# Antibody Fv design against a phosphopantetheine attachment site

The target is a phosphopantetheine attachment site from Pseudonocardiaceae.

Target sequence: MPLQELEVSRIWADVIGIPEADADTNFFDLGGNSMLLLELINQLNEKLGIDTDVLMLLEHPTVAKLTSHVNSLDA

Starting Fv, with VH and VL each numbered sequentially: VH: EVQLVESGGGLVQPGGSLRLSCAASEFDISDYSMSWVRQAPGKGLEWVSVIGEESETEYADSVKGRFTISRDNSKNTLYLQMNSLRAEDTGVYYCARDVLKLFVYWGQGTLVTVSS VL: DIQMTQSPSSLSASVGDRVTITCQASQDISNNLNWYQQKPGKAPKLLIFDASILFTGVPSRFSASGSGTDFTFTISSLQPEDIATYYCHQNYDYPWTFGQGTRLEIK

The two are predicted to dock like this:
Amino acid sequence: MPLQELEVSRIWADVIGIPEADADTNFFDLGGNSMLLLELINQLNEKLGIDTDVLMLLEHPTVAKLTSHVNSLDA
Amino acid sequence: EVQLVESGGGLVQPGGSLRLSCAASEFDISDYSMSWVRQAPGKGLEWVSVIGEESETEYADSVKGRFTISRDNSKNTLYLQMNSLRAEDTGVYYCARDVLKLFVYWGQGTLVTVSS
Amino acid sequence: DIQMTQSPSSLSASVGDRVTITCQASQDISNNLNWYQQKPGKAPKLLIFDASILFTGVPSRFSASGSGTDFTFTISSLQPEDIATYYCHQNYDYPWTFGQGTRLEIK
């Protein structure tokens, strides 16, 4: 099933510690940092069963971009 | 895959000029900061210049006023115009795509030799 | 400008050894310190960013730590493919600068 932006956004917001993660705002602009990036990767992979890594997050650093990219990988 | 291919290196006399090109594929160069990094033979790495997503530029002190970074988005190509070349400018010039101020993707390099 | 001083300039070690390289910044750069590996004839490769974070695909024998002005890079058990020159790099403020490099050889 396609990954939903809302699922990704909840994890993003929880990791940063904010009430809501705007889908088009860069992780680092929302208050993220490199240590939180590692936590984000762990949480995304564990809770959503997907396989993200540091490069993928650096290339797709918003909820919308990451969700679209992961969904594009599932044929 | 992301690819960066430098060209335009060669032999030039001191005081001469040279323009380096970096052809990018699999991404739009207008969406990313792009850098030039050079390496003199047997020496370490030296960052030279960056052009940002909004075309803002920065230069190393050693090249400021002599080198100009630019890009042509219609050709997906980064340039480095090098004027008033000096012997200490000799080296391999790499282009790199910056990801959050990190040099993640590099080209193969092009050799510039400044010698009489 | 922020100067980066790397030690040692060259190092010879045996397979399986623990290898440590240090980097000192001329001013506080927080955690804005990155480590690159360059093998002969190749472009550099990012190993570690923000002082301690392993980049994708980098083996776990590589690690790093530090903050402020003093930074350390470690290979826990040296492998033959780790022959390279290692550079620290600061991206705190322009001009971005590299250390002089540490050339690592296998005895």

The structures and binding outcomes described here are all computational predictions, and none has been measured by experiment.

Step 1. With D to L at VH position 98 and F to M at VL position 55, the modelled interaction gets much stronger. VH 98 has no lasting target contact with either side chain. VL F55 lies against target V54 and L55, whereas the flexible methionine reaches L55 and L58, and VL T56 gains a hydrogen bond to target D53. Methionine may fit this hydrophobic patch better than a rigid ring, but the two mutations cannot be credited separately. Both are carried forward.

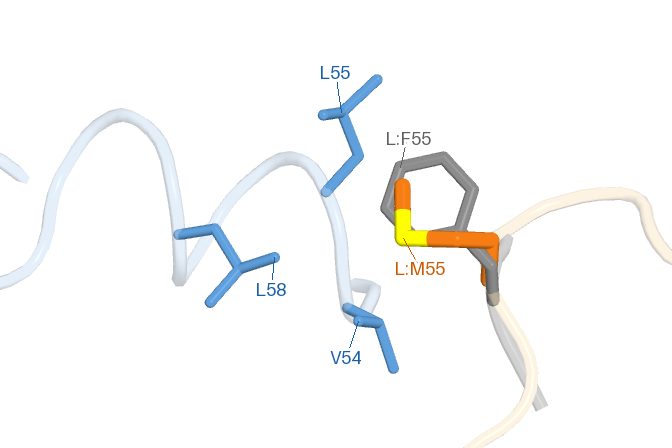
VL F to M at position 55 beside target V54, L55 and L58, with the old side chain gray, the new one orange and target residues blue. Each close-up shows one of several predicted models, with close polar atoms joined by dashes; the description keeps to bonds found in a majority of the models.

Step 2. Changing L to Q at VH position 100, in CDR-H3, makes the design more likely to bind, by the model. Leucine offers only nonpolar contact with target F28 and L58. Glutamine stays against L58 and adds a hydrogen bond to its backbone, while VH V99 gains contact with target E59. A polar tip on a long side chain seems to suit this spot, and the mutation joins the best design so far.

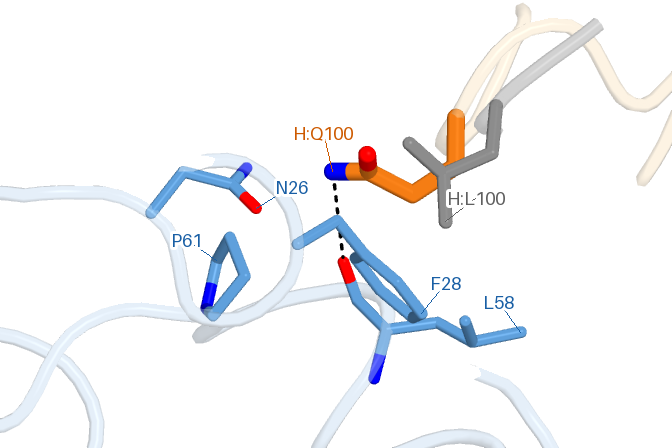
VH L to Q at position 100, with target N26, F28, L58 and P61.

Step 3. V to Y at VH position 99, together with F to Y at VL position 49, greatly weakens the modelled interaction. Beforehand, VH V99 rests against target L58 and E59, and the framework residue VL F49 against target V54 and L58. The variant cannot be placed reliably on the target, so its contacts are unknown. Either added bulk at 99 or a hydroxyl at 49 could disrupt the fit, and both mutations are dropped.

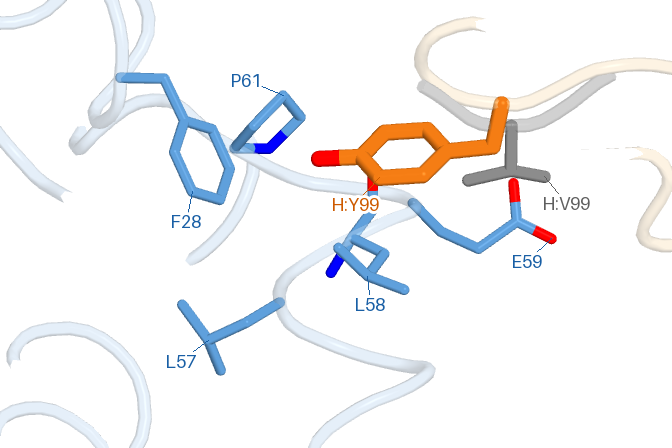
VH V to Y at position 99, overlaid on the earlier pose, with target F28, L57, L58, E59 and P61.

Step 4. After L to F at VH position 102, the modelled interaction is stronger. Both side chains only graze target L58, and VL I53 loses a contact with target V54, so the contacts do not explain the gain. VH F102 becomes part of the best design so far.

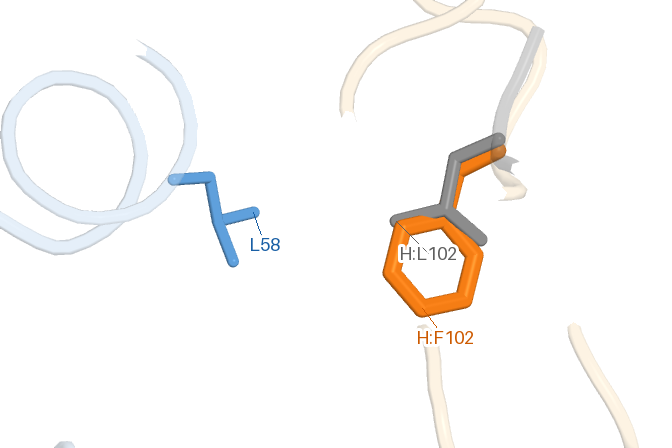
VH L to F at position 102, near target L58.

Step 5. Pairing Y to G at VH position 32 with F to H at VL position 49 leaves the design far less likely to bind, by the model. VH Y32 only brushes target E59, while VL F49 covers target V54 and L58. No dependable binding arrangement emerges for the variant. Histidine may be too polar for that patch, or glycine may loosen CDR-H1. Neither mutation is kept.

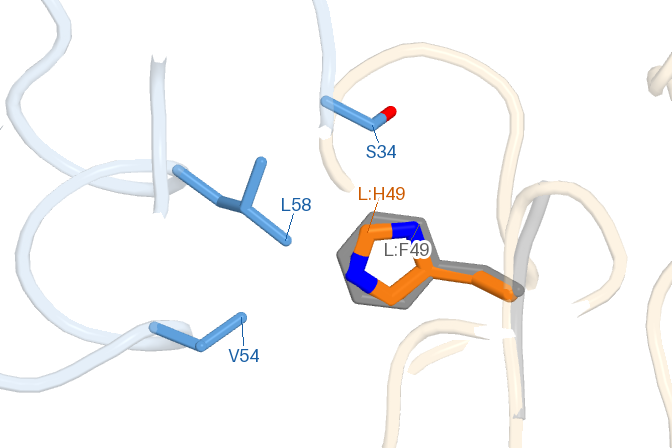
VL F to H at position 49, overlaid on the earlier pose, with target S34, V54 and L58.

Step 6. L to G at VL position 54 leaves the modelled interaction essentially unchanged. Contact with target V54 is marginal before and after, which suggests that this side chain adds little to the interface even though it lies in CDR-L2. The leucine stays.

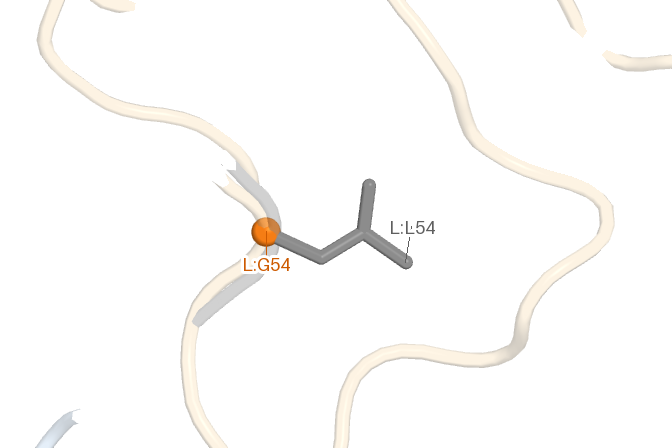
VL L to G at position 54, with no target residue close enough to show.

Step 7. The modelled interaction gets much weaker with Q to G at VH position 100 and I to N at VL position 53. In the best design so far, VH Q100 contacts target F28 and L58 and hydrogen-bonds to the L58 backbone, while VL I53 sits against target S34 and L38. The variant's position on the target is uncertain. Removing one side chain and making the other polar plausibly undermines two parts of the interface at once, and the pair is discarded.

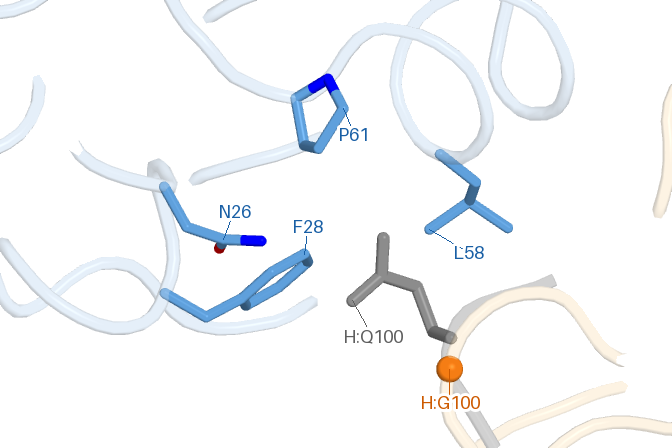
VH Q to G at position 100, overlaid on the earlier pose, with target N26, F28, L58 and P61.

Step 8. Combining F to L at VL position 49 with T to A at VL position 56 weakens the modelled interaction. Leucine only skims target S34, V54 and L58, where phenylalanine sits firmly against the last two. Alanine still touches target D53 but lacks threonine's hydrogen bonds to that residue and to the backbone of target V54 and L55. New contacts, from VH F102 to target L58 and from VL I53 to target V54, apparently do not compensate. Either mutation could be responsible, and neither is retained.

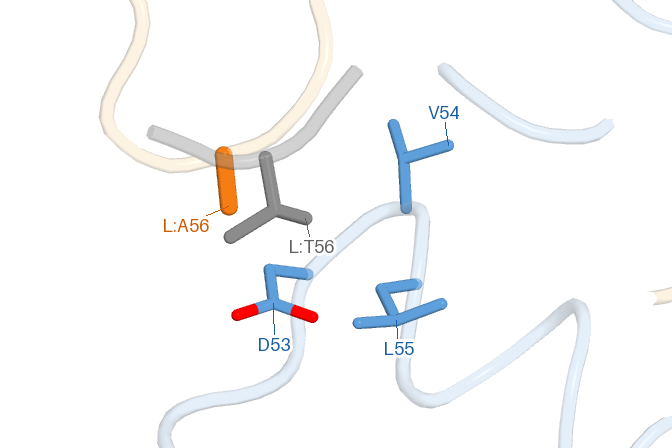
VL T to A at position 56, with target D53, V54 and L55.

Step 9. T to R at VL position 56 makes binding less likely, by the model. Arginine forms a salt bridge with target D53 and leans on target L55, and VH F102 gains contact with target L58. However, threonine's hydrogen bonds to the target backbone disappear. A short side chain with a well-placed hydroxyl appears to be worth more here than a charge pair, so threonine remains.

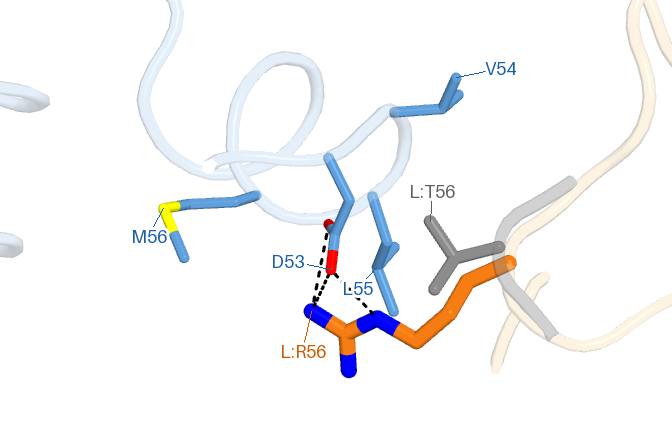
VL T to R at position 56, with target D53, V54, L55 and M56.

Step 10. With Y to F at VH position 32, the design is about as likely to bind, by the model. Either ring makes only glancing contact with target E59, so the tyrosine hydroxyl seems dispensable. The mutation is not adopted.

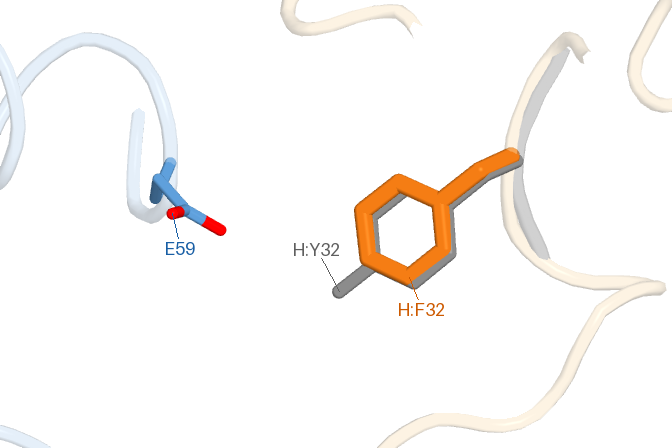
VH Y to F at position 32, near target E59.

Step 11. Changing I to A at VL position 53 gives a weaker modelled interaction. Isoleucine spans target S34 and L38, whereas alanine scarcely reaches S34. VL D50 also loses its hydrogen bond to target S34, although VL M55 regains contact with target L58. The larger side chain probably both fills this space and steadies the nearby hydrogen bond, and it stays in place.

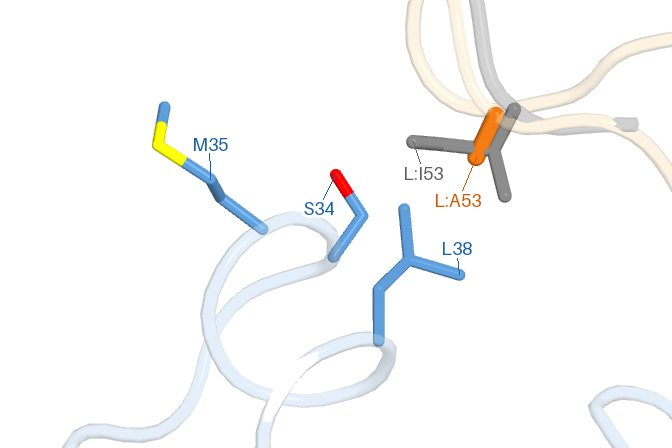
VL I to A at position 53, with target S34, M35 and L38.

Step 12. D to Y at VH position 31 makes little difference to the modelled interaction. Neither side chain engages the target consistently, which is probably why exchanging a charge for a ring matters so little. The best design so far keeps its aspartate.

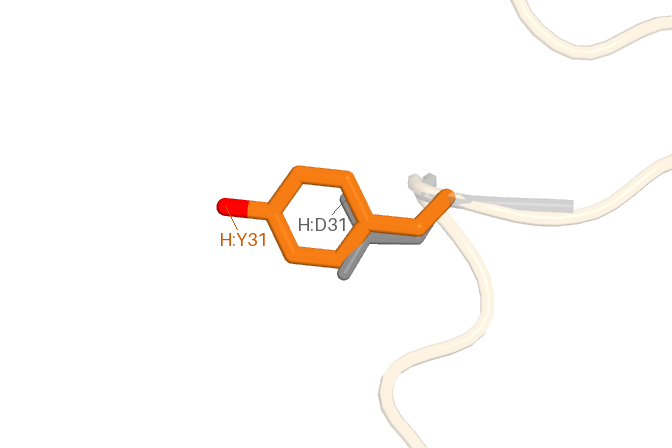
VH D to Y at position 31, with no target residue close enough to show.

Step 13. For T to Y at VL position 56, the model finds binding far less likely. Tyrosine lies against target D53 and L55 but makes none of threonine's hydrogen bonds. Its hydroxyl, at the far end of a ring, presumably cannot reach the same backbone groups. The mutation is set aside.

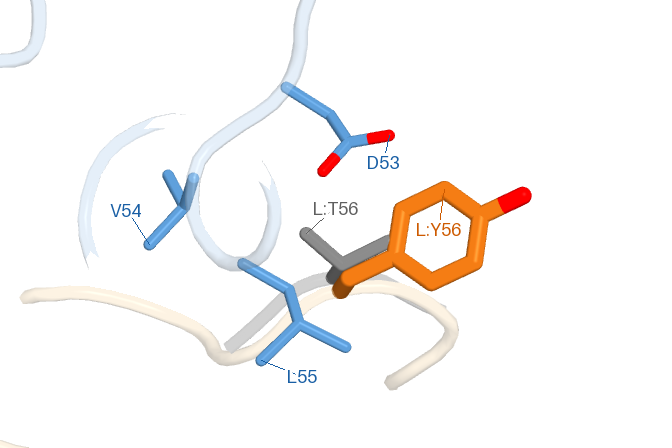
VL T to Y at position 56, with target D53, V54 and L55.

Step 14. I to T at VL position 53, made alongside T to P at VL position 56, sharply weakens the modelled interaction. Threonine at 53 has only faint contact with target S34 and L38, where isoleucine fits closely. Proline touches target D53, V54 and L55, but it has neither a hydroxyl nor a backbone NH, and the hydrogen bonds are lost. Both mutations may contribute, and neither goes forward.

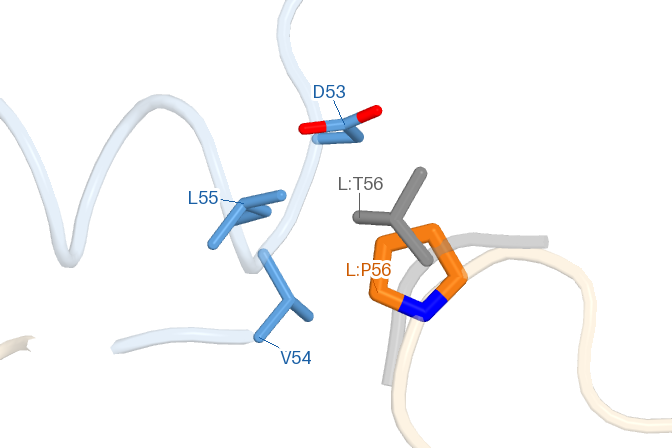
VL T to P at position 56, with target D53, V54 and L55.

Step 15. With V to L at VH position 104 and I to V at VL position 53, the design is less likely to bind, by the model. Leucine makes firmer contact with target L55 than valine does, and VL M55 and T56 gain contacts with target L58 and L55, respectively. However, VL V53 keeps target L38 but loses S34, VH V99 loses target E59, and VH Q100 loses its backbone hydrogen bond. The mutations may shift the fit, though their effects cannot be separated. Both are left out.

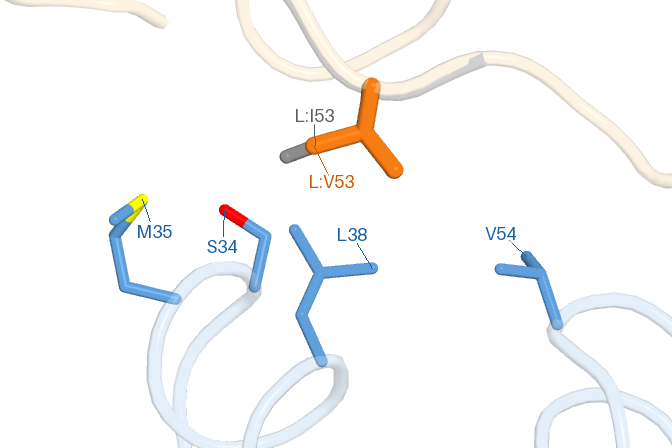
VL I to V at position 53, with target S34, M35, L38 and V54.

Step 16. Q to G at VH position 100, on its own, weakens the modelled interaction. Glycine retains neither the contacts with target F28 and L58 nor the backbone hydrogen bond, which likely explains the loss. The drop is smaller than in step 7, suggesting that asparagine at VL 53 adds a penalty there. Glutamine is retained.

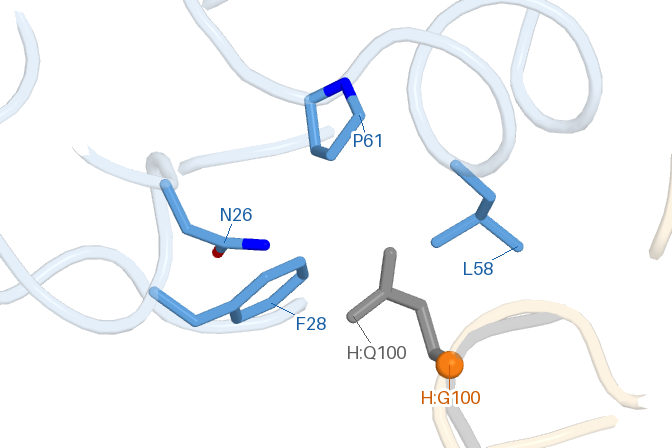
VH Q to G at position 100, with target N26, F28, L58 and P61.

The best design overall comes from step 4 and carries VH L98, Q100 and F102 with VL M55. By the model, it is far more likely to bind than the starting Fv, and its interface is predicted with confidence.

Final design: VH: EVQLVESGGGLVQPGGSLRLSCAASEFDISDYSMSWVRQAPGKGLEWVSVIGEESETEYADSVKGRFTISRDNSKNTLYLQMNSLRAEDTGVYYCARLVQKFFVYWGQGTLVTVSS VL: DIQMTQSPSSLSASVGDRVTITCQASQDISNNLNWYQQKPGKAPKLLIFDASILMTGVPSRFSASGSGTDFTFTISSLQPEDIATYYCHQNYDYPWTFGQGTRLEIK

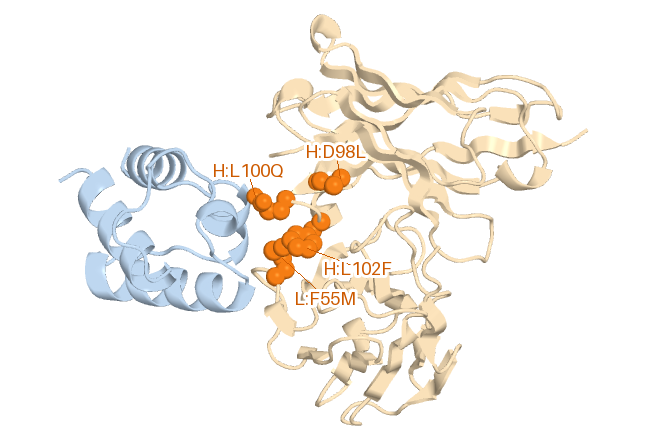
The final complex, with the target pale blue, the binder pale orange and side chains that differ from the start as orange spheres.

Against this target, the predictions favor nonpolar cover for its V54, L55 and L58, surrounded by well-placed hydrogen bonds. VL F49, VL M55 and VH V99 supply that cover, and VL I53 provides a bulky hydrophobic side chain against target S34 and L38. VL 56 favors threonine, which bonds to target D53 and the backbone of V54 and L55. VH 100 favors glutamine, which contacts target F28 and bonds to the L58 backbone. VH F102 is also preferred, for reasons the contacts leave open.

Three further polar contacts appear in both the starting and final models, although the residues are never mutated: VH R97 forms a salt bridge with target E59, VH Y105 hydrogen-bonds to E59, and VL D50 hydrogen-bonds to target S34.

The predictions argue against smaller or polar residues at VL 53, glycine at VH 100, and giving up the hydrogen bonds of VL T56 for charge or bulk. Replacements of VL F49 and VH V99 also fare poorly, but are tried only in pairs. The single mutations at VH 31, VH 32 and VL 54 have little predicted effect.